Side-chain recognition between a minibinder and a cupin domain

The target was a cupin type-2 domain-containing protein, modelled with this sequence: MEIFRAGARASAIGPADWFTGRVRVDPLFNPAAPERVQGAHVTFEPGARTAWHTHPLGQTLIVTFGRGRVQREGGPIEEIRPGDVVWIAPDERHWHGASPETGMSHIAIQEPLDGRTVTWLAPVTDAEYGA

The starting design was a helical minibinder of 94 residues: SKVYSYAEKVRRMKAALEEYERTLDQRRLVERMREAQGPGFPAFFRMLEEYAEAGDEEKLLAQINLFFMVEVSSSELQIVLNRIQRKAAERRRR

Computed backbone of the complex, before any changes:
Amino acid sequence: MEIFRAGARASAIGPADWFTGRVRVDPLFNPAAPERVQGAHVTFEPGARTAWHTHPLGQTLIVTFGRGRVQREGGPIEEIRPGDVVWIAPDERHWHGASPETGMSHIAIQEPLDGRTVTWLAPVTDAEYGA
Amino acid sequence: SKVYSYAEKVRRMKAALEEYERTLDQRRLVERMREAQGPGFPAFFRMLEEYAEAGDEEKLLAQINLFFMVEVSSSELQIVLNRIQRKAAERRRR
């Protein structure tokens, strides 16, 4: 059993290759074999968001703070709030991030397939974001 | 620019991390990671270069860990990186 104390590990910063705006990524679990499931706590400043992307085995988001936005390709932008669980199907094109006025944080849980966890697509433009 | 298969990327990145364990040369680690990845992710690699230039090992390793979660997920890489991070944390406590 290992306990990783809150704040004991350095955060990563979401690079502009994958994110618009300021995004902090705090690892939760990224086990070695035989485990595969990965988890991170991701914090978005207002207006910050992912690029459009997919996960080969899907992704689960659990909102922990603030107000967020999520959109699947071809669907409406949906607001998400603390306690909400977003289940994103394998290979479903989507993005998520904070609202324009309030930051947002969520736990993200995913699993790699053949070493790939994410396929990144185009950045979400301001027009697409609805700002 | 070269594009390596997933298995070859893992092999090259693992070797870069193992060299880093012996040398603690952050700039060399970033060079080898960039070479193994090939083209792409300019913002990510710019961050790595900046952290290495500043000597900020903790931020450098955290940023590499994010890349392994997202782009090159491998148990081999994670085992080596976890060991490196534990040793780095131990050095900071001394």
């Amino acid at each position: 059993m290992e306990i990783f104390r809150a704040g004991a590990r350095a955060s990563a910063i979401g690079p502009a290759d994958w994110f618009t705006g300021r995004v902090r990524v705090d690892p939760l679990f990224n086990p070695a074999a035989p485990e595969r499931v990965q988890g991170a706590h991701v914090t978005f400043e207002p207006g910050a968001r992912t690029a459009w992307h997919t996960h080969p085995l899907g992704q689960t988001l659990i909102v922990t703070f603030g107000r967020g936005r999520v959109q699947r390709e071809g669907g409406p932008i949906e607001e998400i709030r603390p306690g909400d669980v977003v289940w994103i199907a394998p290979d479903e094109r989507h993005w998520h991030g904070a609202s324009p006025e309030t930051g947002m944080s969520h736990i993200a849980i995913q699993e790699p397939l053949d070493g790939r966890t994410v396929t990144w697509l185009a950045p979400v433009t301001d027009a697409e974001y609805g700002a | 620019s070269k594009v390596y298969s997933y298995a070859e990327k893992v092999r090259r990145m693992k070797a870069a991390l193992e060299e880093y364990e012996r040398t603690l040369d952050q700039r060399r680690l970033v060079e080898r990671m960039r070479e193994a990845q090939g083209p792409g992710f300019p913002a990510f690699f710019r961050m790595l270069e900046e952290y290495a230039e500043a000597g900020d090992e903790e931020k450098l390793l955290a940023q590499i860990n994010l890349f392994f979660m997202v782009e090159v997920s491998s148990s081999e890489l994670q085992i080596v990186l976890n060991r490196i991070q534990r040793k780095a944390a131990e050095r900071r406590r001394r």

The site combined strand and loop residues of the target. Binder helix 4 lay across a nonpolar patch, with Leu66 against target Ala12, Trp18 and Val25, and Val70 against target Trp18, Val118 and Trp120. Helix 3 and the loop before it met the target loop running from Ile13 to Trp18. Further along the binder, Ser73 paired with the backbone of target Gly115, and helix 5 rested on target Asn30, Ala32 and Ala33. All structures and effects on binding described here were computed, not measured.

In the first variant, valine took the place of binder Leu66, the helix 4 residue lying on target Ala12, Trp18 and Val25. Predicted affinity was lower, so the starting design remained the parent sequence, meaning the best so far and the basis for the next comparison. Valine kept all three partners and added target Pro27, so lost contacts did not explain the result. Its branch at the beta carbon, next to the backbone, may have suited the helix poorly.

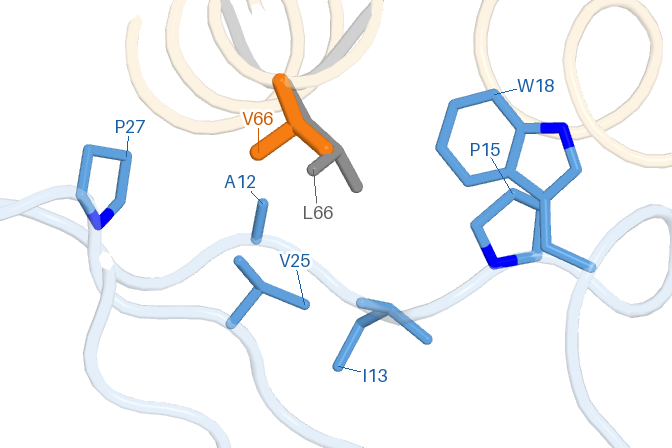
Valine in place of binder Leu66 near target Ala12, Trp18, Val25 and Pro27, with the old side chain gray, the new one orange and target residues blue. Each close-up shows one of several predicted models, with close polar atoms joined by dashes; the description keeps to bonds found in a majority of the models.

The next variant had isoleucine in place of Leu66 and leucine in place of Ala43, a helix 3 residue that touched target Ala16 and hydrogen-bonded through its backbone to target Asp17. The pair came out behind in the prediction and was dropped. Isoleucine, also beta-branched, met the same residues as valine had. Leu43 lacked the backbone bond, and binder Phe41 and Met47 lost touch with target Trp18 and Pro15, respectively. Either mutation could have been responsible.

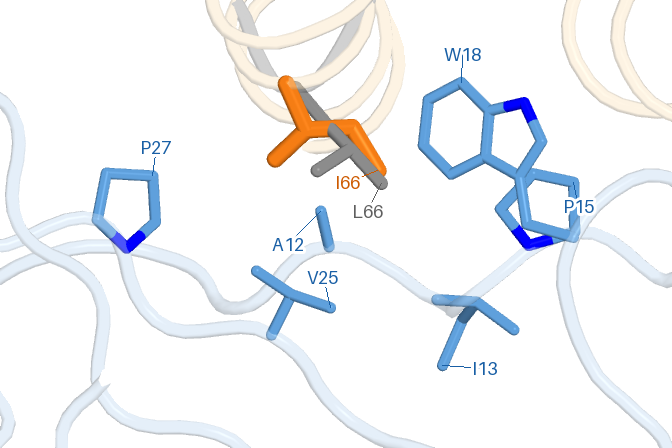
Isoleucine in place of binder Leu66, with target Ala12, Trp18, Val25 and Pro27.

Methionine was then tried in place of Leu66, on the same nonpolar patch. Predicted binding was about the same, and leucine stayed. Methionine preserved the original contacts and also reached target Pro15. Taken together, the substitutions here suggested a preference for a nonpolar side chain without a beta branch.

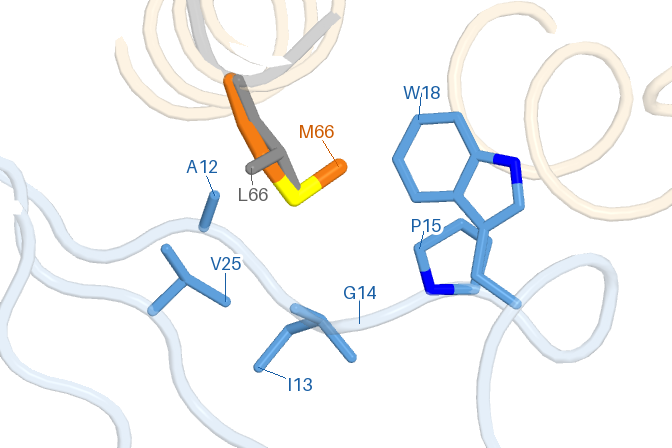
Methionine in place of binder Leu66, with target Ala12, Pro15, Trp18 and Val25.

In helix 3, one variant put asparagine in place of Pro42, which only grazed target Asp17, and arginine in place of Met47, which lay against target Ile13 and Pro15. The modelled interaction got weaker, and neither mutation was kept. Asn42 made a backbone hydrogen bond to target Asp17, but Arg47 retained just a marginal contact with target Ile13. Trading nonpolar packing for a charged group was a plausible cost, although the loss of proline may also have mattered.

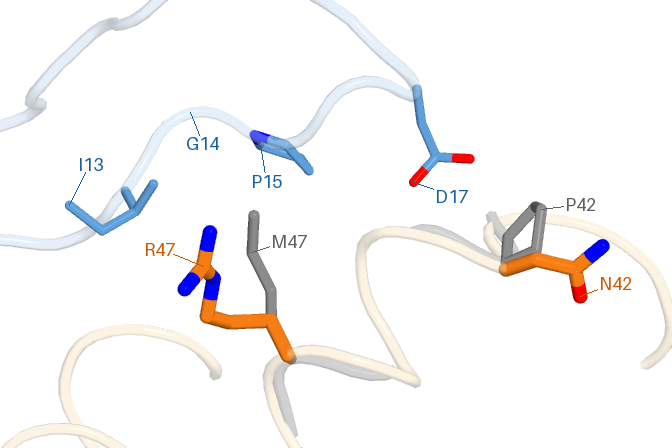
Arginine and asparagine in place of binder Met47 and Pro42, with target Ile13, Pro15 and Asp17.

Leucines next stood in place of two helix 4 glutamates: Glu58, which touched target Ala10, and Glu71, which leaned on target Trp18 and hydrogen-bonded to target Trp120. The variant came out level in the prediction, leaving the parent sequence as it was. Leu58 scarcely reached the target, while Leu71 kept the packing without the hydrogen bond. A new backbone bond between binder Val70 and target Val118 may have offset these losses.

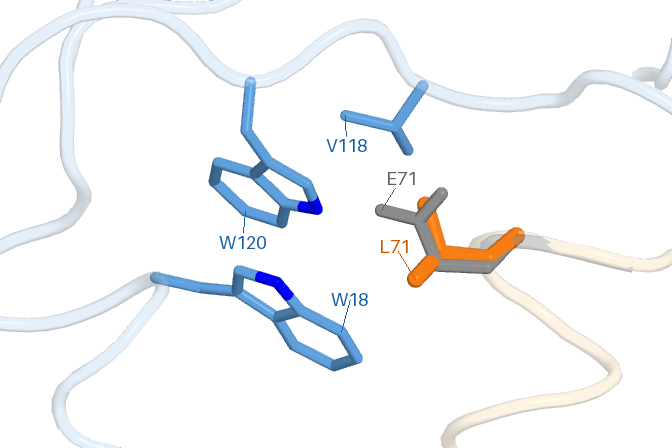
Leucine in place of binder Glu71, with target Trp18, Val118 and Trp120.

Isoleucine was put in place of Ser75, a helix 5 residue that nestled against target Ala32 and Ala33 and hydrogen-bonded to the latter's backbone. This was predicted to diminish binding sharply, and serine was retained. Isoleucine touched both alanines but had no hydroxyl to make the bond. Binder Gln78 also lost its hydrogen bond to target Asn30, and Met69 and Val70 each lost some packing, suggesting a disturbance that spread to helix 4.

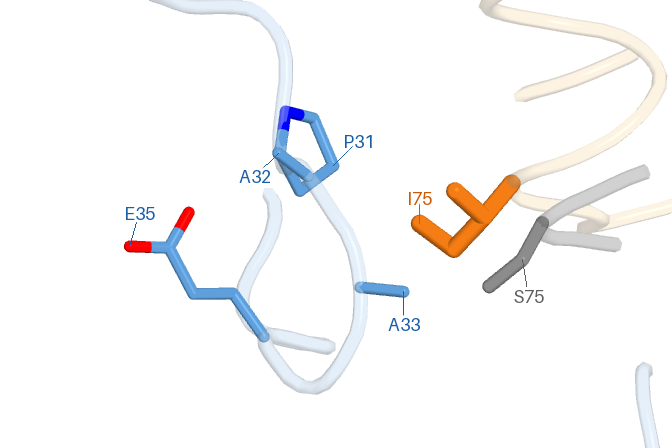
Isoleucine in place of binder Ser75, with target Pro31, Ala32 and Ala33.

Further along helix 5, arginine went in place of Asn82, which had no consistent contact with the target. Predicted affinity was higher, and this variant became the parent sequence. Arg82 donated a hydrogen bond to the backbone of target Asn30. Elsewhere, binder Gln63 gained packing against target Ile13, while Ser73 lost its bond to target Gln38. The longer side chain probably spanned a gap that asparagine could not.

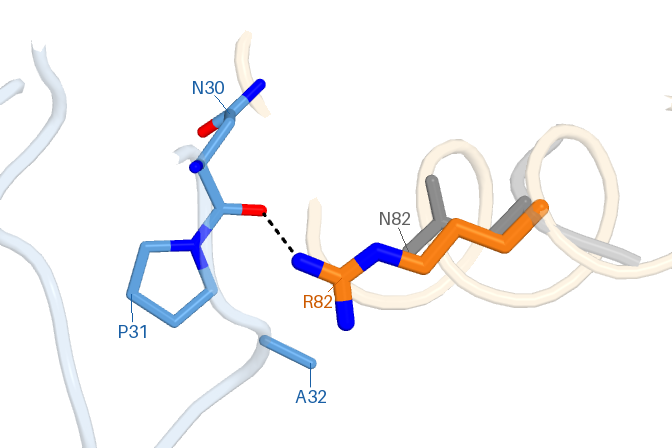
Arginine in place of binder Asn82, with target Asn30, Pro31 and Ala32.

Leucine in place of Ala43, beside target Ala16 and Asp17, was now combined with serine in place of Val72, a loop residue that brushed target Gly115. The combination was expected to hurt binding and was set aside. Leu43 kept the backbone bond this time, and Ser72 remained peripheral, but binder Glu71 lost its contacts with target Trp18 and Trp120. As before, the effect of Leu43 could not be separated from that of its companion.

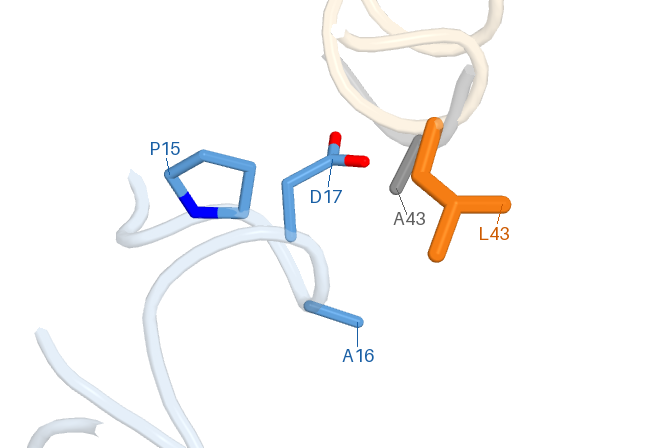
Leucine in place of binder Ala43, with target Pro15, Ala16 and Asp17.

Another variant carried phenylalanine in place of Ala62, which sat in helix 4 against target Ala10. It came out far behind in the prediction, and alanine stayed. The ring gained no new partner, while binder Gln63 lost its packing against target Ala12 and Ile13, and Ile79 parted from target Ala32. There was probably too little room for a ring where the helix passed close to the target.

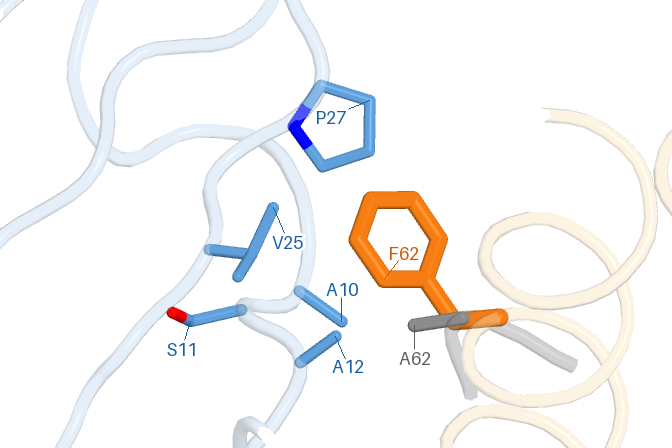
Phenylalanine in place of binder Ala62, with target Ala10, Ala12, Val25 and Pro27.

Two side chains were then shortened together, with aspartate in place of Glu58, next to target Ala10, and glutamine in place of Arg82, which bonded to the backbone of target Asn30. Predicted affinity hardly moved, and the parent sequence was unchanged. Both new residues made only glancing contact. The arginine's hydrogen bond therefore seemed dispensable, at least in this pairing, and may not have been the whole reason for the earlier gain.

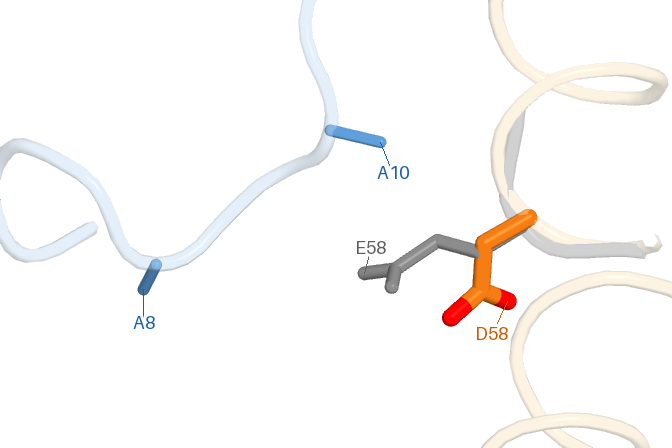
Aspartate in place of binder Glu58, with target Ala8 and Ala10.

Tyrosine was tried in place of Met69, a helix 4 residue that packed against target Asn30 and Gln38 and used its backbone to bond with target Gln38 and Thr117. The modelled interaction weakened, so methionine was kept. Of those contacts, tyrosine preserved only the bond to target Thr117. A rigid ring apparently could not follow the surface as the flexible methionine did.

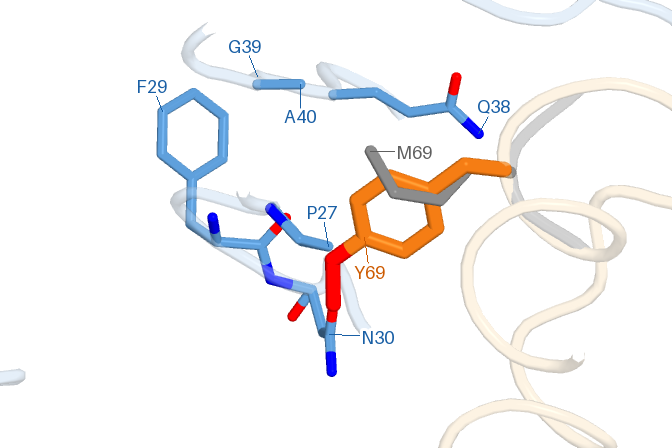
Tyrosine in place of binder Met69, with target Phe29, Asn30 and Gln38.

Next came tryptophan in place of Ser75, the hydrogen-bond partner of target Ala33. The mutation was predicted to diminish binding and was not adopted. Tryptophan lay along target Ala33, Pro34 and Glu35 and bonded to the backbone of the last, but both it and binder Ile79 were out of contact with target Ala32. The new contacts seemed an incomplete substitute for the close fit of serine.

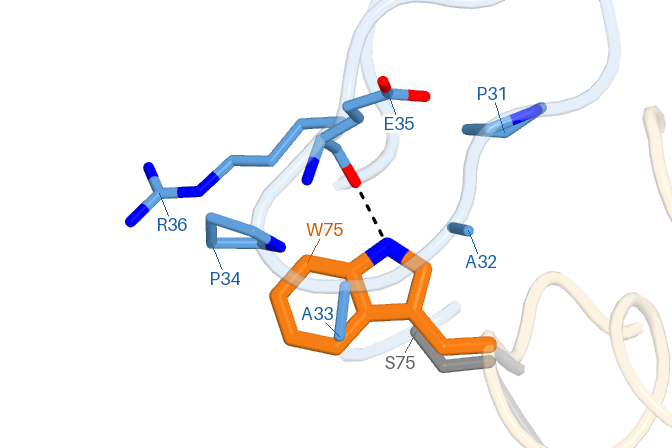
Tryptophan in place of binder Ser75, with target Ala32, Ala33, Pro34 and Glu35.

A further variant had valine in place of Gln63, which touched target Ala12 and Ile13 and bonded to the latter's backbone, and histidine in place of Met69, beside target Asn30 and Gln38. Its predicted affinity was lower, and it was discarded. Val63 hardly reached the target. His69 gained a hydrogen bond to target Asn30 but lost the backbone bond to target Gln38. A short, beta-branched residue in helix 4, a ring at position 69, or both could have accounted for the decline.

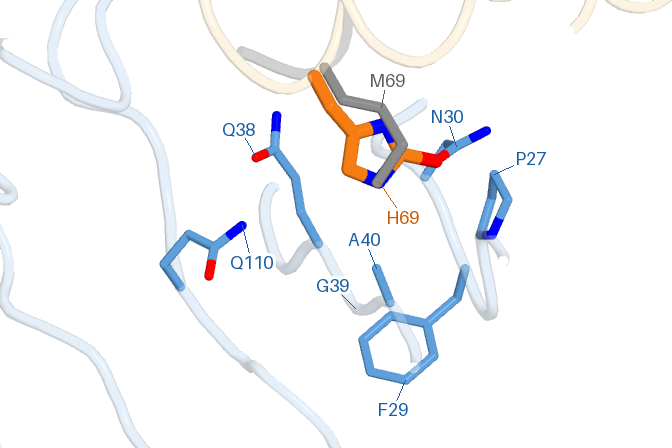
Histidine in place of binder Met69, with target Phe29, Asn30 and Gln38.

Leucines were introduced in place of Phe41, a loop residue against target Asp17 and Trp18, and Phe44, a helix 3 residue that covered target Pro15 and bonded through its backbone to target Asp17. The pair was predicted to boost binding, and both entered the parent sequence. The leucines kept the same partners, while binder Phe67 lost contact with target Trp18 and Glu71 lost its hydrogen bonds. The contacts thus offered no clear explanation, and neither leucine could be credited alone.

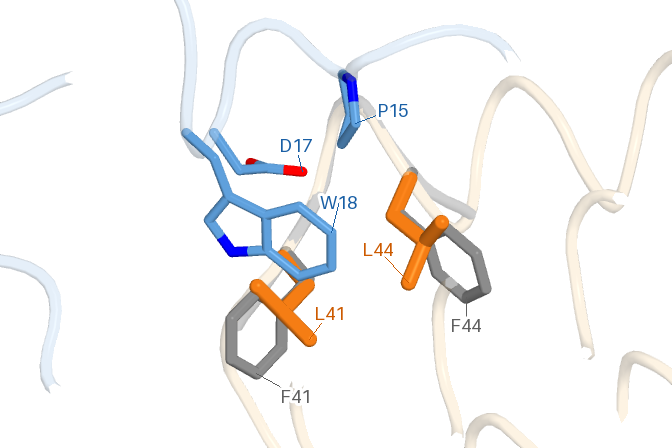
Leucines in place of binder Phe41 and Phe44, with target Pro15, Asp17 and Trp18.

Isoleucine then went in place of the new Leu44, over target Pro15. This variant fell behind in the prediction, and leucine remained. Isoleucine held the existing contacts and even added target Trp18. As at position 66, a beta branch within a helix may have cost more than the extra contact returned.

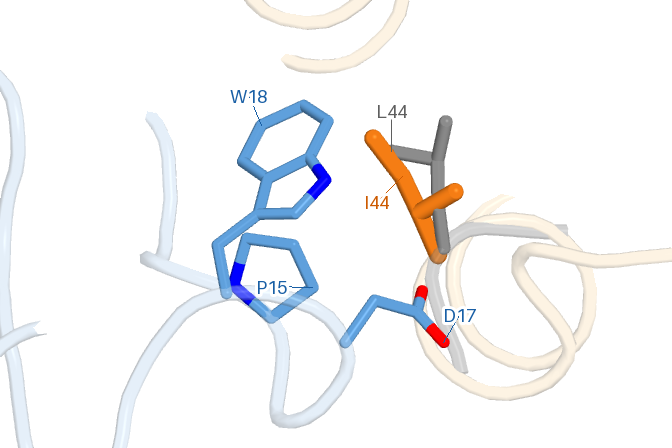
Isoleucine in place of binder Leu44, with target Pro15, Asp17 and Trp18.

In the loop after helix 4, alanine was put in place of Ser73, which touched target Pro112 and shared a backbone hydrogen bond with target Gly115. The modelled interaction was essentially unaltered, and serine was carried forward. Alanine reproduced the contacts, implying that they depended on the backbone and a small side chain more than on the hydroxyl.

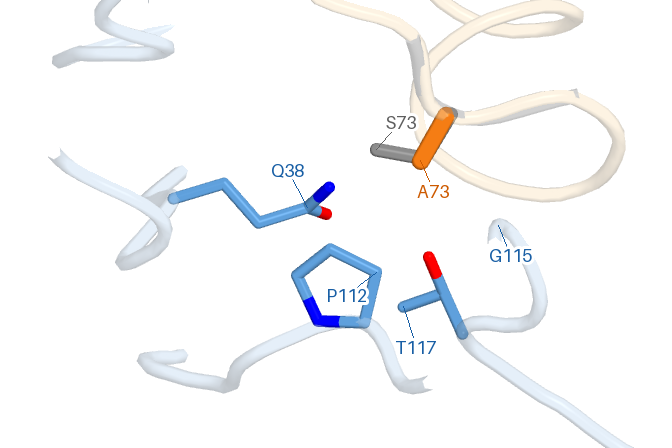
Alanine in place of binder Ser73, with target Gln38, Pro112 and Gly115.

The opposite exchange put serine in place of Ala43, against target Ala16 and Asp17. It was expected neither to help nor to hurt, and alanine stayed. Serine added contact with target Pro15 and a hydrogen bond to the backbone of target Ala16. That bond may simply have repaid the cost of taking the hydroxyl out of water.

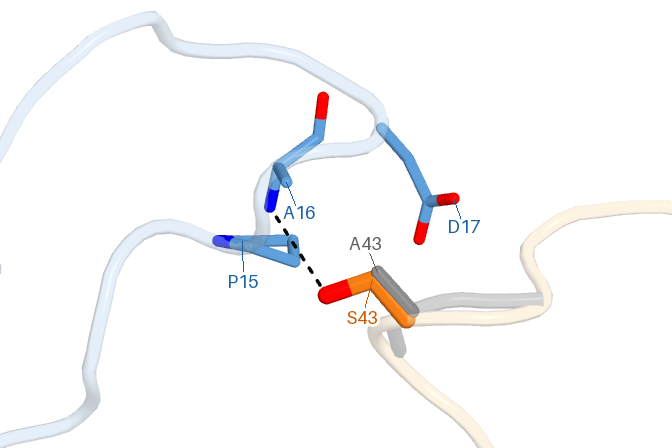
Serine in place of binder Ala43, with target Pro15, Ala16 and Asp17.

Tyrosine was tested in place of Gln63, which in this parent sequence touched target Ala12 and bonded to the backbone of target Ile13. Predicted affinity was much lower, and the mutation was rejected. Tyrosine contacted both residues and still made a hydrogen bond to that backbone, but binder Leu66 lost contact with target Ala12. The ring may have crowded the neighboring packing, though the contacts alone did not explain so large a drop.

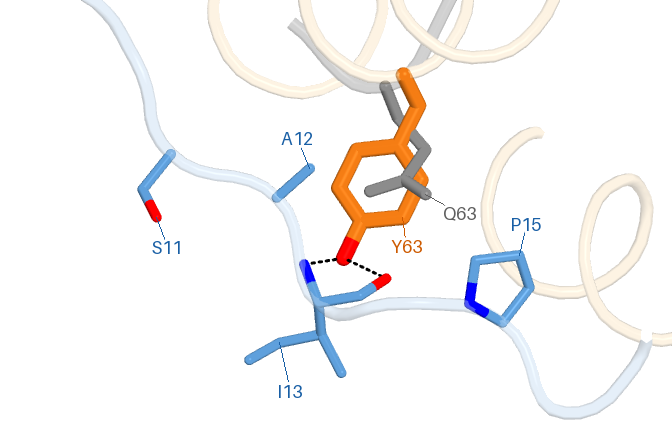
Tyrosine in place of binder Gln63, with target Ser11, Ala12, Ile13 and Pro15.

Leucine was also tested in place of Gln63, facing the same target Ala12 and Ile13. It came out ahead in the prediction and was kept. Leucine gave up the hydrogen bond and only skimmed target Ala12, Ile13 and Pro15, while binder Leu44 gained contact with target Trp18. A medium-sized, helix-favoring side chain may have let its neighbors settle against this nonpolar surface, without the bulk of tyrosine or the beta branch of valine.

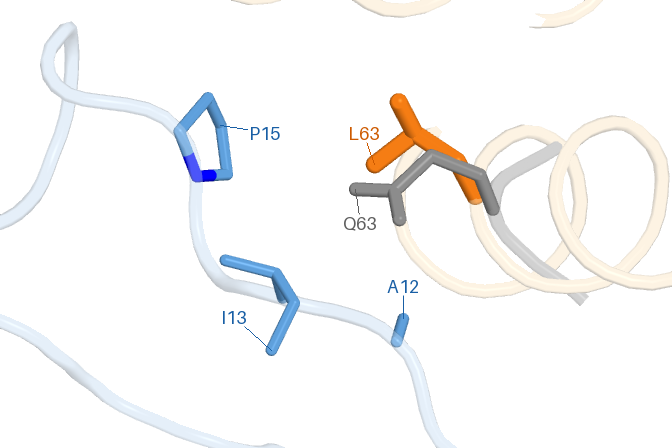
Leucine in place of binder Gln63, with target Ala12, Ile13 and Pro15.

That variant was the best overall, with a confidently modelled interface and a predicted affinity far higher than that of the starting design. It carried leucines in place of Phe41, Phe44 and Gln63, and arginine in place of Asn82: SKVYSYAEKVRRMKAALEEYERTLDQRRLVERMREAQGPGLPALFRMLEEYAEAGDEEKLLALINLFFMVEVSSSELQIVLRRIQRKAAERRRR

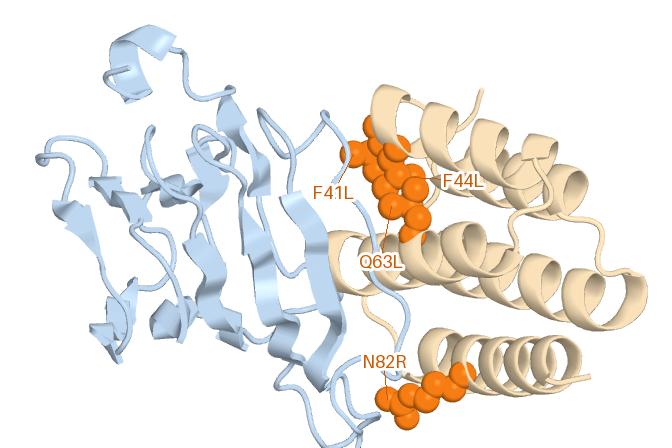
The final complex, with the target pale blue, the binder pale orange and the side chains that differ from the start as orange spheres.

Against this target, the predictions favored a nonpolar core of moderate-sized side chains. Binder Leu66 and Val70 covered the patch around target Trp18, with methionine an acceptable alternative at 66. Leucines at 41 and 44, assessed as a pair, joined Met47 along the target loop from Ile13 to Trp18, and leucine was the best residue tried at 63. Flexible methionine suited position 69, beside target Gln38.

Around that core, the predictions favored small residues: alanine at 62, alanine or serine at 43 and 73, and serine at 75, where the hydroxyl met the backbone of target Ala33. Binder Gln78 supplied a hydrogen bond to target Asn30, and a long polar side chain suited position 82, although its own bond was not among the steady contacts of the final model. The things to avoid were aromatic rings at 62, 63 and 69, bulky residues at 75, and beta-branched residues at 44 and 66. An added contact or hydrogen bond was, by itself, a poor guide to predicted affinity.